Reworking a helical minibinder against a UPF0147 protein

A lone tryptophan, large and flat, stands out on a helical face of the UPF0147 protein QT00_C0002G0402, among small polar, aliphatic and acidic side chains. That face was the site for a 93-residue minibinder. Every structure and binding effect described here was a computational prediction, with nothing measured.

Target sequence (possibly one domain of the protein): MCMQLVNNMEMDEINRLLDEINEDRTVPRNIRNLVQEAKNNLNGKQELPVRINSAISILDEVSNDSNIPIYSRTQIWNIVSMLEVMNERAKV

Starting binder: HPSEEEEEEIERLIEAIMRVLDRIHELLRRLRRRIRRDPDDEDAYRTYVEFVKRFQRLAKPLSAAAKTRDPDAVRPLLREALELARDAAEALR

This is the structural model for those sequences.
């Protein structure tokens, strides 16, 4: 499987997970807005490492919010973990 | 129909999950800051990536188990999360 195809599959999964948070009515609206901003940055026009690090920065801020439900906080950290692994591969 | 005792146990497990996730997040953030201060330290970078990979393998099952509210599904994953936090804390010393 081509490395570009693997990255696209992981990006699609990350975007799906971000959408799940955005659609979750138990998540406060200010948090959903930040998640959407992270998604917009991740899918923007900058170089991949810039997009990844921008999204991580926003998602770290979200994960510090005490009002986010635990399963959503866990999912955000899962997303950050996926982004970090993708960022490590992009350094090569 | 979980009993009152079962409801109390799952609430304690959920609280423990929240505390462990906060601790793991803080420990990983400190490891990331160490890498940022010394980007040529390959051992620190490799250590950080390995903990991130361990958390990645744990996070999705833990989230799913927490949604089920089944203590038997949560307990083993919580134990793995505590071990990760312990190992990450040791790496920071």
């Amino acid at each position: 499987m081509c490395m570009q195809l693997v990255n696209n599959m992981e990006m699609d999964e990350i975007n799906r997970l971000l959408d799940e948070i955005n659609e979750d009515r138990t998540v406060p609206r200010n948090i959903r807005n930040l998640v959407q901003e992270a998604k917009n940055n991740l899918n923007g026009k900058q170089e991949l490492p810039v997009r990844i690090n921008s999204a991580i920065s926003i998602l770290d801020e979200v994960s510090n919010d005490s009002n986010i439900p635990i399963y959503s906080r866990t999912q955000i950290w899962n997303i950050v973990s996926m982004l970090e692994v993708m960022n490590e591969r992009a350094k090569v | 129909h979980p009993s009152e005792e079962e409801e109390e146990e799952i609430e304690r497990l959920i609280e423990a999950i929240m505390r462990v996730l906060d601790r793991i997040h803080e420990l990983l953030r400190r490891l990331r800051r160490r890498i940022r201060r010394d980007p040529d330290d390959e051992d620190a970078y490799r250590t950080y990536v390995e903990f991130v990979k361990r958390f990645q393998r744990l996070a999705k099952p833990l989230s799913a188990a927490a949604k089920t509210r089944d203590p038997d599904a949560v307990r083993p994953l919580l134990r793995e999360a505590l071990e990760l936090a312990r190992d990450a804390a040791e790496a920071l010393r």

The starting design could not be placed on the target with confidence. Each variant was built on the incumbent, the best design so far, and compared with it. All swaps were in the binder.

The first variant, V49F+V52I+A59S, changed helix 2 residues that had no dependable contacts. Predicted binding was essentially unchanged. Larger hydrophobic side chains and an added hydroxyl still left the pose uncertain, so the starting design stayed.

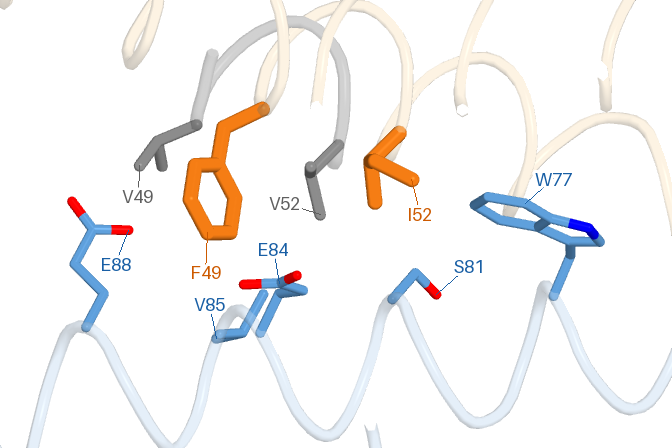
V52I and V49F near target Ser81, Glu84, Val85 and Glu88, with old side chains gray, new ones orange and target residues blue. Dashes in these pictures mark polar contacts in a single prediction; the text follows the consensus of the predictions, so the two can differ.

Y48F+K60V+S63L also altered helix 2 positions with no established partners. It was a better predicted binder and became the incumbent. A pose emerged in which binder Phe48 lay against target Glu84, Val60 grazed target Asn78, and Leu63 rested on target Tyr71 and Thr74. Leucine offers an aromatic ring more nonpolar surface than serine does, which may have helped, though the swaps were not tested separately.

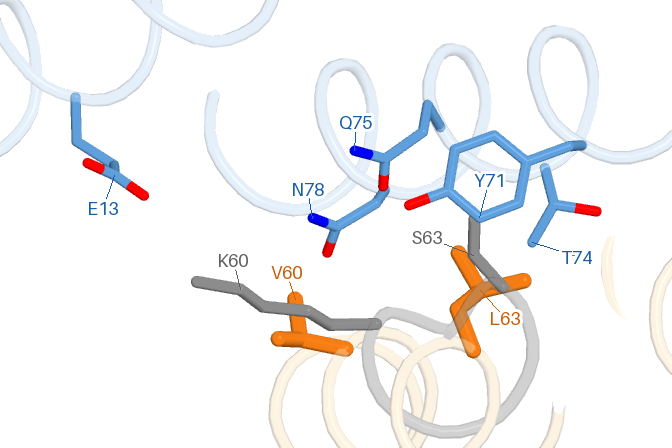
S63L and K60V with target Tyr71, Thr74, Gln75 and Asn78.

Next came H25Y+Y45R+F48W+F55Y. On helix 1, His25 had hydrogen-bonded to target Asp60, Ser63 and Trp77, also lying against that tryptophan. On helix 2, Tyr45 had touched target Glu88 and Lys91, Phe48 target Glu84, and Phe55 target Trp77. Predicted binding was much stronger, and this variant took over. In a shifted pose, binder Tyr25 and Tyr55 both met Trp77, reaching target Val80 and Ser81 respectively. Binder Trp48 spanned Glu84 and Glu88, and Arg45 formed a salt bridge with Glu88. Broader aromatic contact and matched charge plausibly outweighed the lost histidine hydrogen bonds.

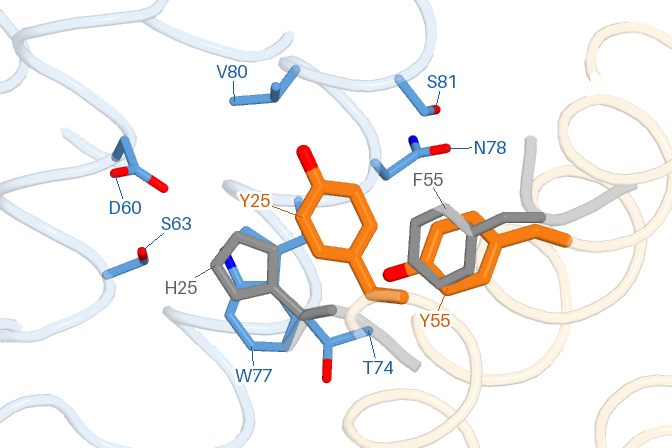
H25Y and F55Y around target Trp77, Val80 and Ser81.

Y25E+Y55H replaced both tyrosines touching target Trp77. By the model, it was far less likely to bind. The binder docked differently: its Glu25 still touched Trp77 and paired with target Arg73, while its His55 hydrogen-bonded to target Thr74. The new polar contacts apparently could not substitute for large rings around the tryptophan.

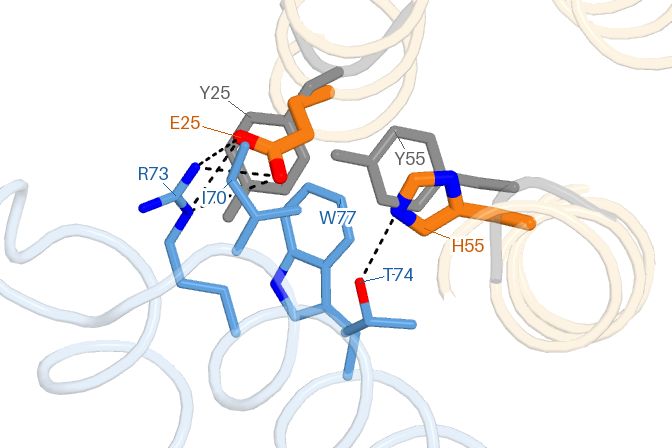
Y25E and Y55H with target Arg73, Thr74 and Trp77.

In R29H+V52M+Q56L+A66F, the outgoing Arg29 had formed a salt bridge with target Asp60. Val52 had contacted target Ser81 and Val85, Gln56 had hydrogen-bonded to Ser81, and Ala66 had sat against target Tyr71. Predicted binding was far weaker, and no reliable pose remained. Lost polar partners or crowding by the phenylalanine could have been responsible.

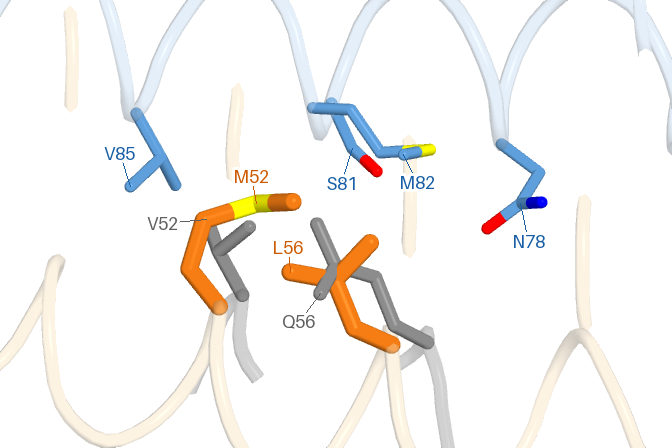
V52M and Q56L overlaid near target Ser81, Met82 and Val85.

R19H+L21F+D22S changed helix 1, where Arg19 and Leu21 had brushed target Ile70 and Thr74, and Asp22 had paired with target Arg73 while touching Trp77. The result was a much poorer predicted binder. Binder His19 and Ser22 found no steady partners, and Phe21 only skimmed Ile70. The pose slid, separating binder Met18 from target Tyr71, so the cost may have been spread along the helix.

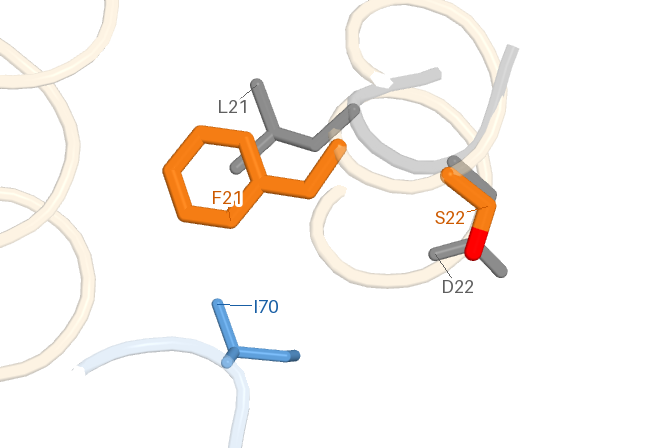
D22S and L21F with target Ile70.

Y25F+R32K+W48Y made conservative changes. Tyr25 had touched target Trp77 and Val80, while Arg32 and Trp48 had both lain against target Glu84 and Glu88, the arginine forming salt bridges. Predicted binding was weaker. Binder Phe25 kept Trp77 but traded Val80 for target Ser63. Binder Lys32 and Tyr48 held Glu84 and let go of Glu88, suggesting that the larger originals covered this acidic pair better.

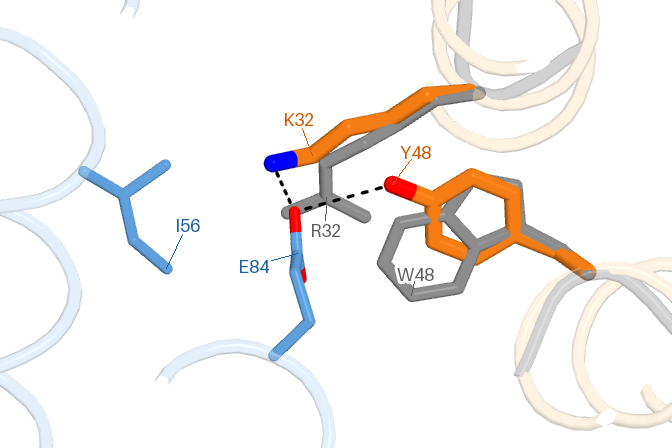
R32K and W48Y with target Ile56 and Glu84.

M18L+L21Y+R29K followed. Met18 had reached target Ile70 and Tyr71, Leu21 had grazed target Thr74, and Arg29 had paired with target Asp60. The model made binding much less likely. Binder Leu18 retained only Ile70, Tyr21 added no new partner, and Lys29 lay on target Trp77 without the salt bridge. The reach of methionine and the forked, hydrogen-bonding tip of arginine may both have mattered.

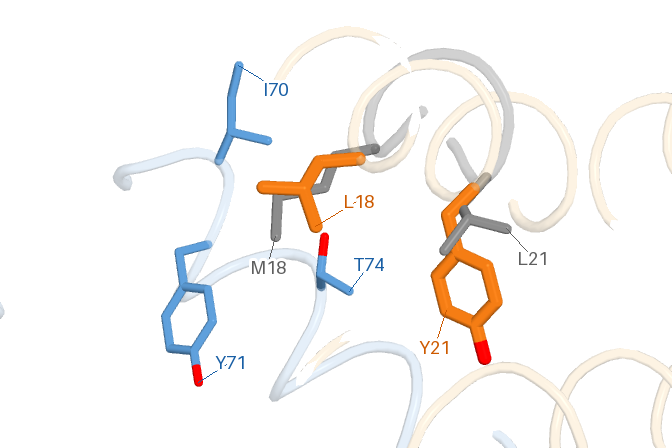
M18L and L21Y with target Ile70, Tyr71 and Thr74.

R19V+L21N+L63F altered the light contacts of Arg19 and Leu21 with target Ile70 and Thr74. It also replaced Leu63, which had nestled among target Tyr71, Thr74 and Gln75, with a backbone hydrogen bond to Tyr71. This proved a far poorer predicted binder. In a different pose, binder Val19 and Phe63 had no lasting contacts and Asn21 just reached Ile70. A rigid ring may have fitted badly in the leucine's place.

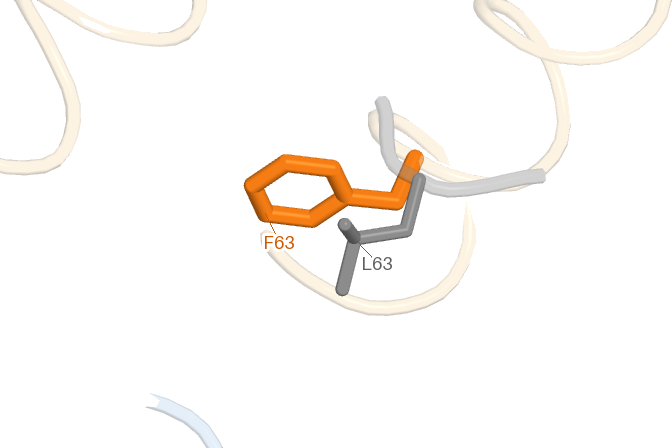
L63F, with no target residue close enough to draw.

With L21E+Y55H+Q56R+A59S, the contacts involved were binder Leu21 grazing target Thr74, Tyr55 on target Trp77 and Ser81, Gln56 bonded to Ser81, and Ala59 against target Asn78. Predicted binding came out much weaker. Binder Glu21 had no steady partner, and His55, Arg56 and Ser59 all ended up by Thr74. The helix seemed to have slipped without its hold around Ser81.

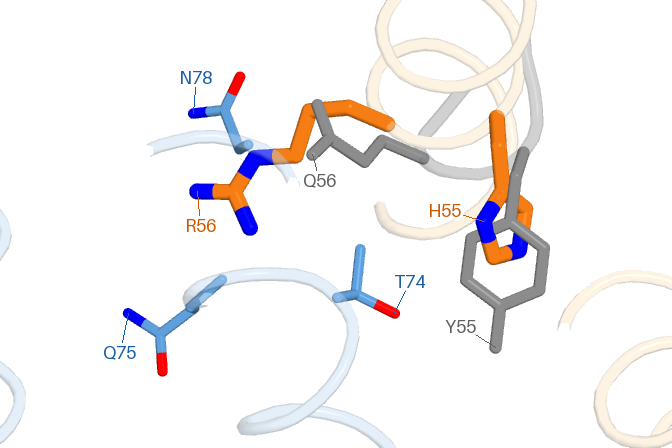
Q56R and Y55H with target Thr74, Gln75 and Asn78.

L21M+Q56L revisited binder Leu21, at the edge of target Thr74, and binder Gln56, hydrogen-bonded to target Ser81. It was far less likely to bind, by the model. Binder Met21 made no steady contact, Leu56 moved to target Thr74 and Asn78, and Met18 lost target Ile70 and Tyr71. Leucine's side chain cannot hydrogen-bond, which could explain the slip. However, every variant changing binder Leu21 also fared badly, for reasons its faint contact did not reveal.

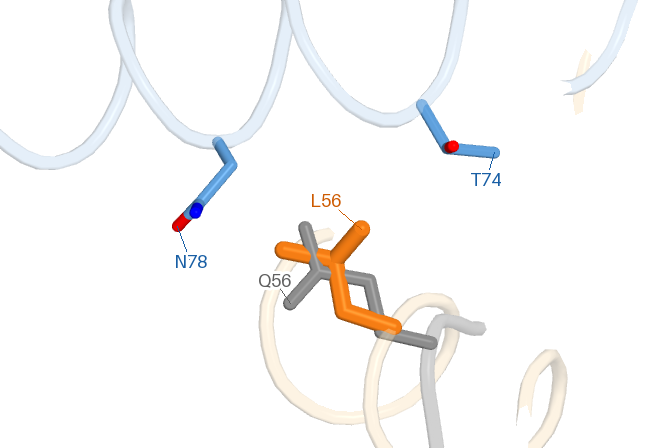
Q56L with target Thr74 and Asn78.

In E26Q+R29I+L63F+K67A, Glu26 had lacked a steady partner, Arg29 and Lys67 had formed salt bridges with target Asp60 and Glu20, and Leu63 had sat by target Tyr71, Thr74 and Gln75. Predicted binding weakened sharply. The binder settled differently, with its Ile29 on target Trp77, its Phe63 on target Ile70, and its Gln26 and Ala67 unengaged. Removing charge pairs while enlarging the leucine probably undermined the earlier pose.

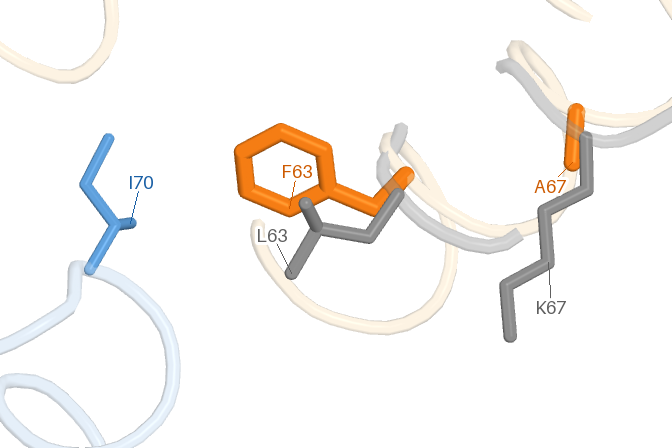
L63F and K67A with target Ile70.

R29K+K67E changed only the binder residues paired with target Asp60 and Glu20. A much poorer predicted binder resulted, again in a different pose. Binder Lys29 went to target Trp77, and Glu67 held nothing steadily. Keeping a positive charge at 29 had not preserved its salt bridge, and the reversal at 67 may have repelled Glu20.

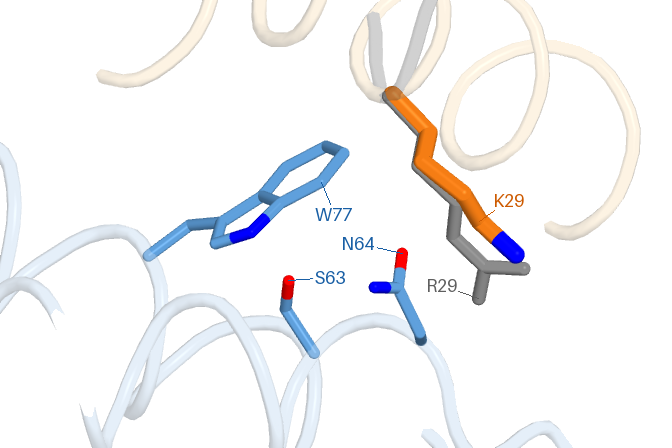
R29K with target Ser63, Asn64 and Trp77.

D22A+V52H replaced Asp22, which had paired with target Arg73 and touched Trp77, and Val52, which had rested on target Ser81 and Val85. Predicted binding was stronger, making this the incumbent. Binder Ala22 still touched Trp77. Binder His52 kept the valine's partners, added target Glu84, and hydrogen-bonded to Ser81, including through backbone. Elsewhere, binder Tyr25 and Arg29 gained hydrogen bonds to target Asp60 and Asn64, while Arg32 left target Glu88. A polar ring plausibly suited this mixed patch, though either swap could have driven the gain. The Arg73 salt bridge was evidently dispensable here.

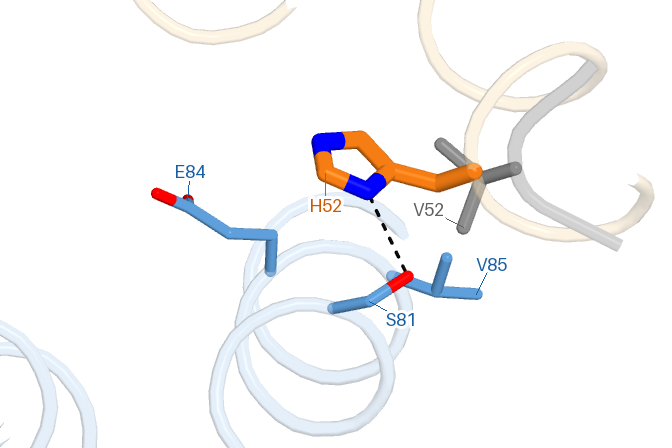
V52H with target Ser81, Glu84 and Val85.

A22V+H52K+K67M changed Ala22 beside target Trp77, His52 on target Ser81, Glu84 and Val85, and Lys67, by then just brushing target Tyr71. The modelled likelihood of binding fell steeply, and the binder could no longer be placed confidently. Valine may have crowded the tryptophan, or flexible lysine may have been a poor substitute for the ring.

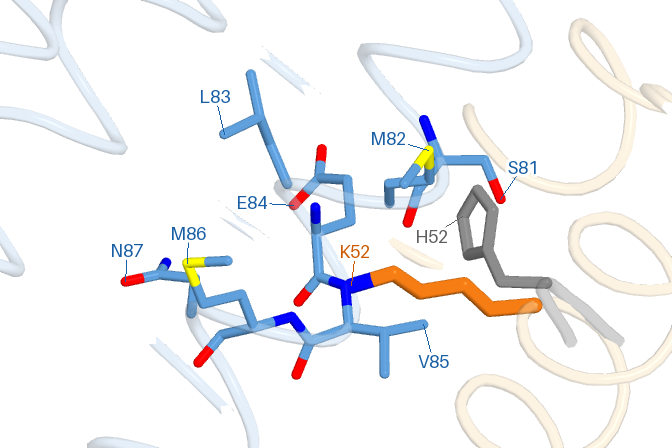
H52K overlaid near target Ser81, Glu84 and Val85.

In R36Q+R45W+H52Q+A66P, Arg36 had skimmed target Asn53 and Glu84, Arg45 had paired with target Glu88, His52 had bonded to target Ser81, and Ala66 had touched target Tyr71. Predicted binding was far weaker. Binder Gln52 preserved the Ser81 hydrogen bonds but lost Glu84, Trp45 touched Glu88 without a salt bridge, and Gln36 and Pro66 had no steady partners. Lost positive charge and a helix-disrupting proline were both plausible causes.

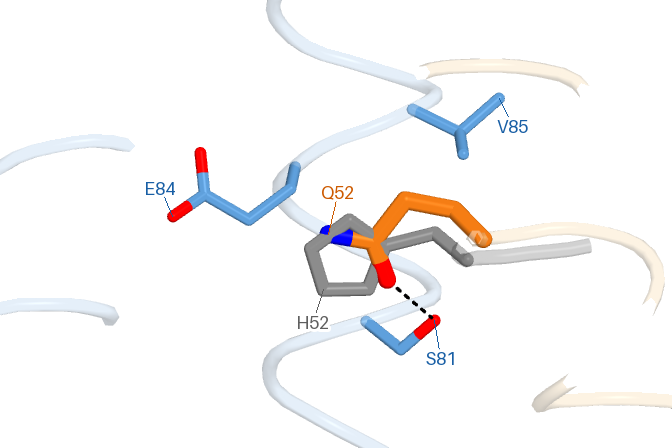
H52Q with target Ser81, Glu84 and Val85.

The best design overall carried Y48F+K60V+S63L, then H25Y+Y45R+F48W+F55Y, then D22A+V52H. It was a far better predicted binder than the start and had a confidently modelled interface.

Final binder: HPSEEEEEEIERLIEAIMRVLARIYELLRRLRRRIRRDPDDEDARRTWVEFHKRYQRLAVPLLAAAKTRDPDAVRPLLREALELARDAAEALR

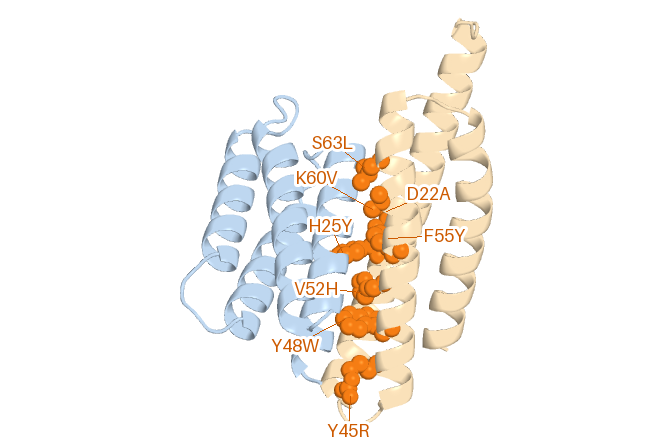
The final complex, with the target pale blue, the binder pale orange and side chains that differ from the start as orange spheres.

Since swaps always came in groups, preferences at single positions remained inferences. Around target Trp77, the predictions favored tyrosines at binder 25 and 55 and a small alanine at 22. Target Ser81 suited side chains that could both pack and hydrogen-bond, binder His52 and Gln56. The acidic target residues Asp60, Glu84 and Glu88 were best met by binder arginines at 29, 32 and 45, with binder Trp48 across the glutamates. Target Tyr71 took nonpolar contacts from binder Met18, Leu63 and Ala66.

The predictions disfavored variants that replaced those arginines, even with lysine, or that put histidine at binder 55, phenylalanine at 63, or phenylalanine or proline at 66. Binder Leu21 and Gln56 were also best left alone.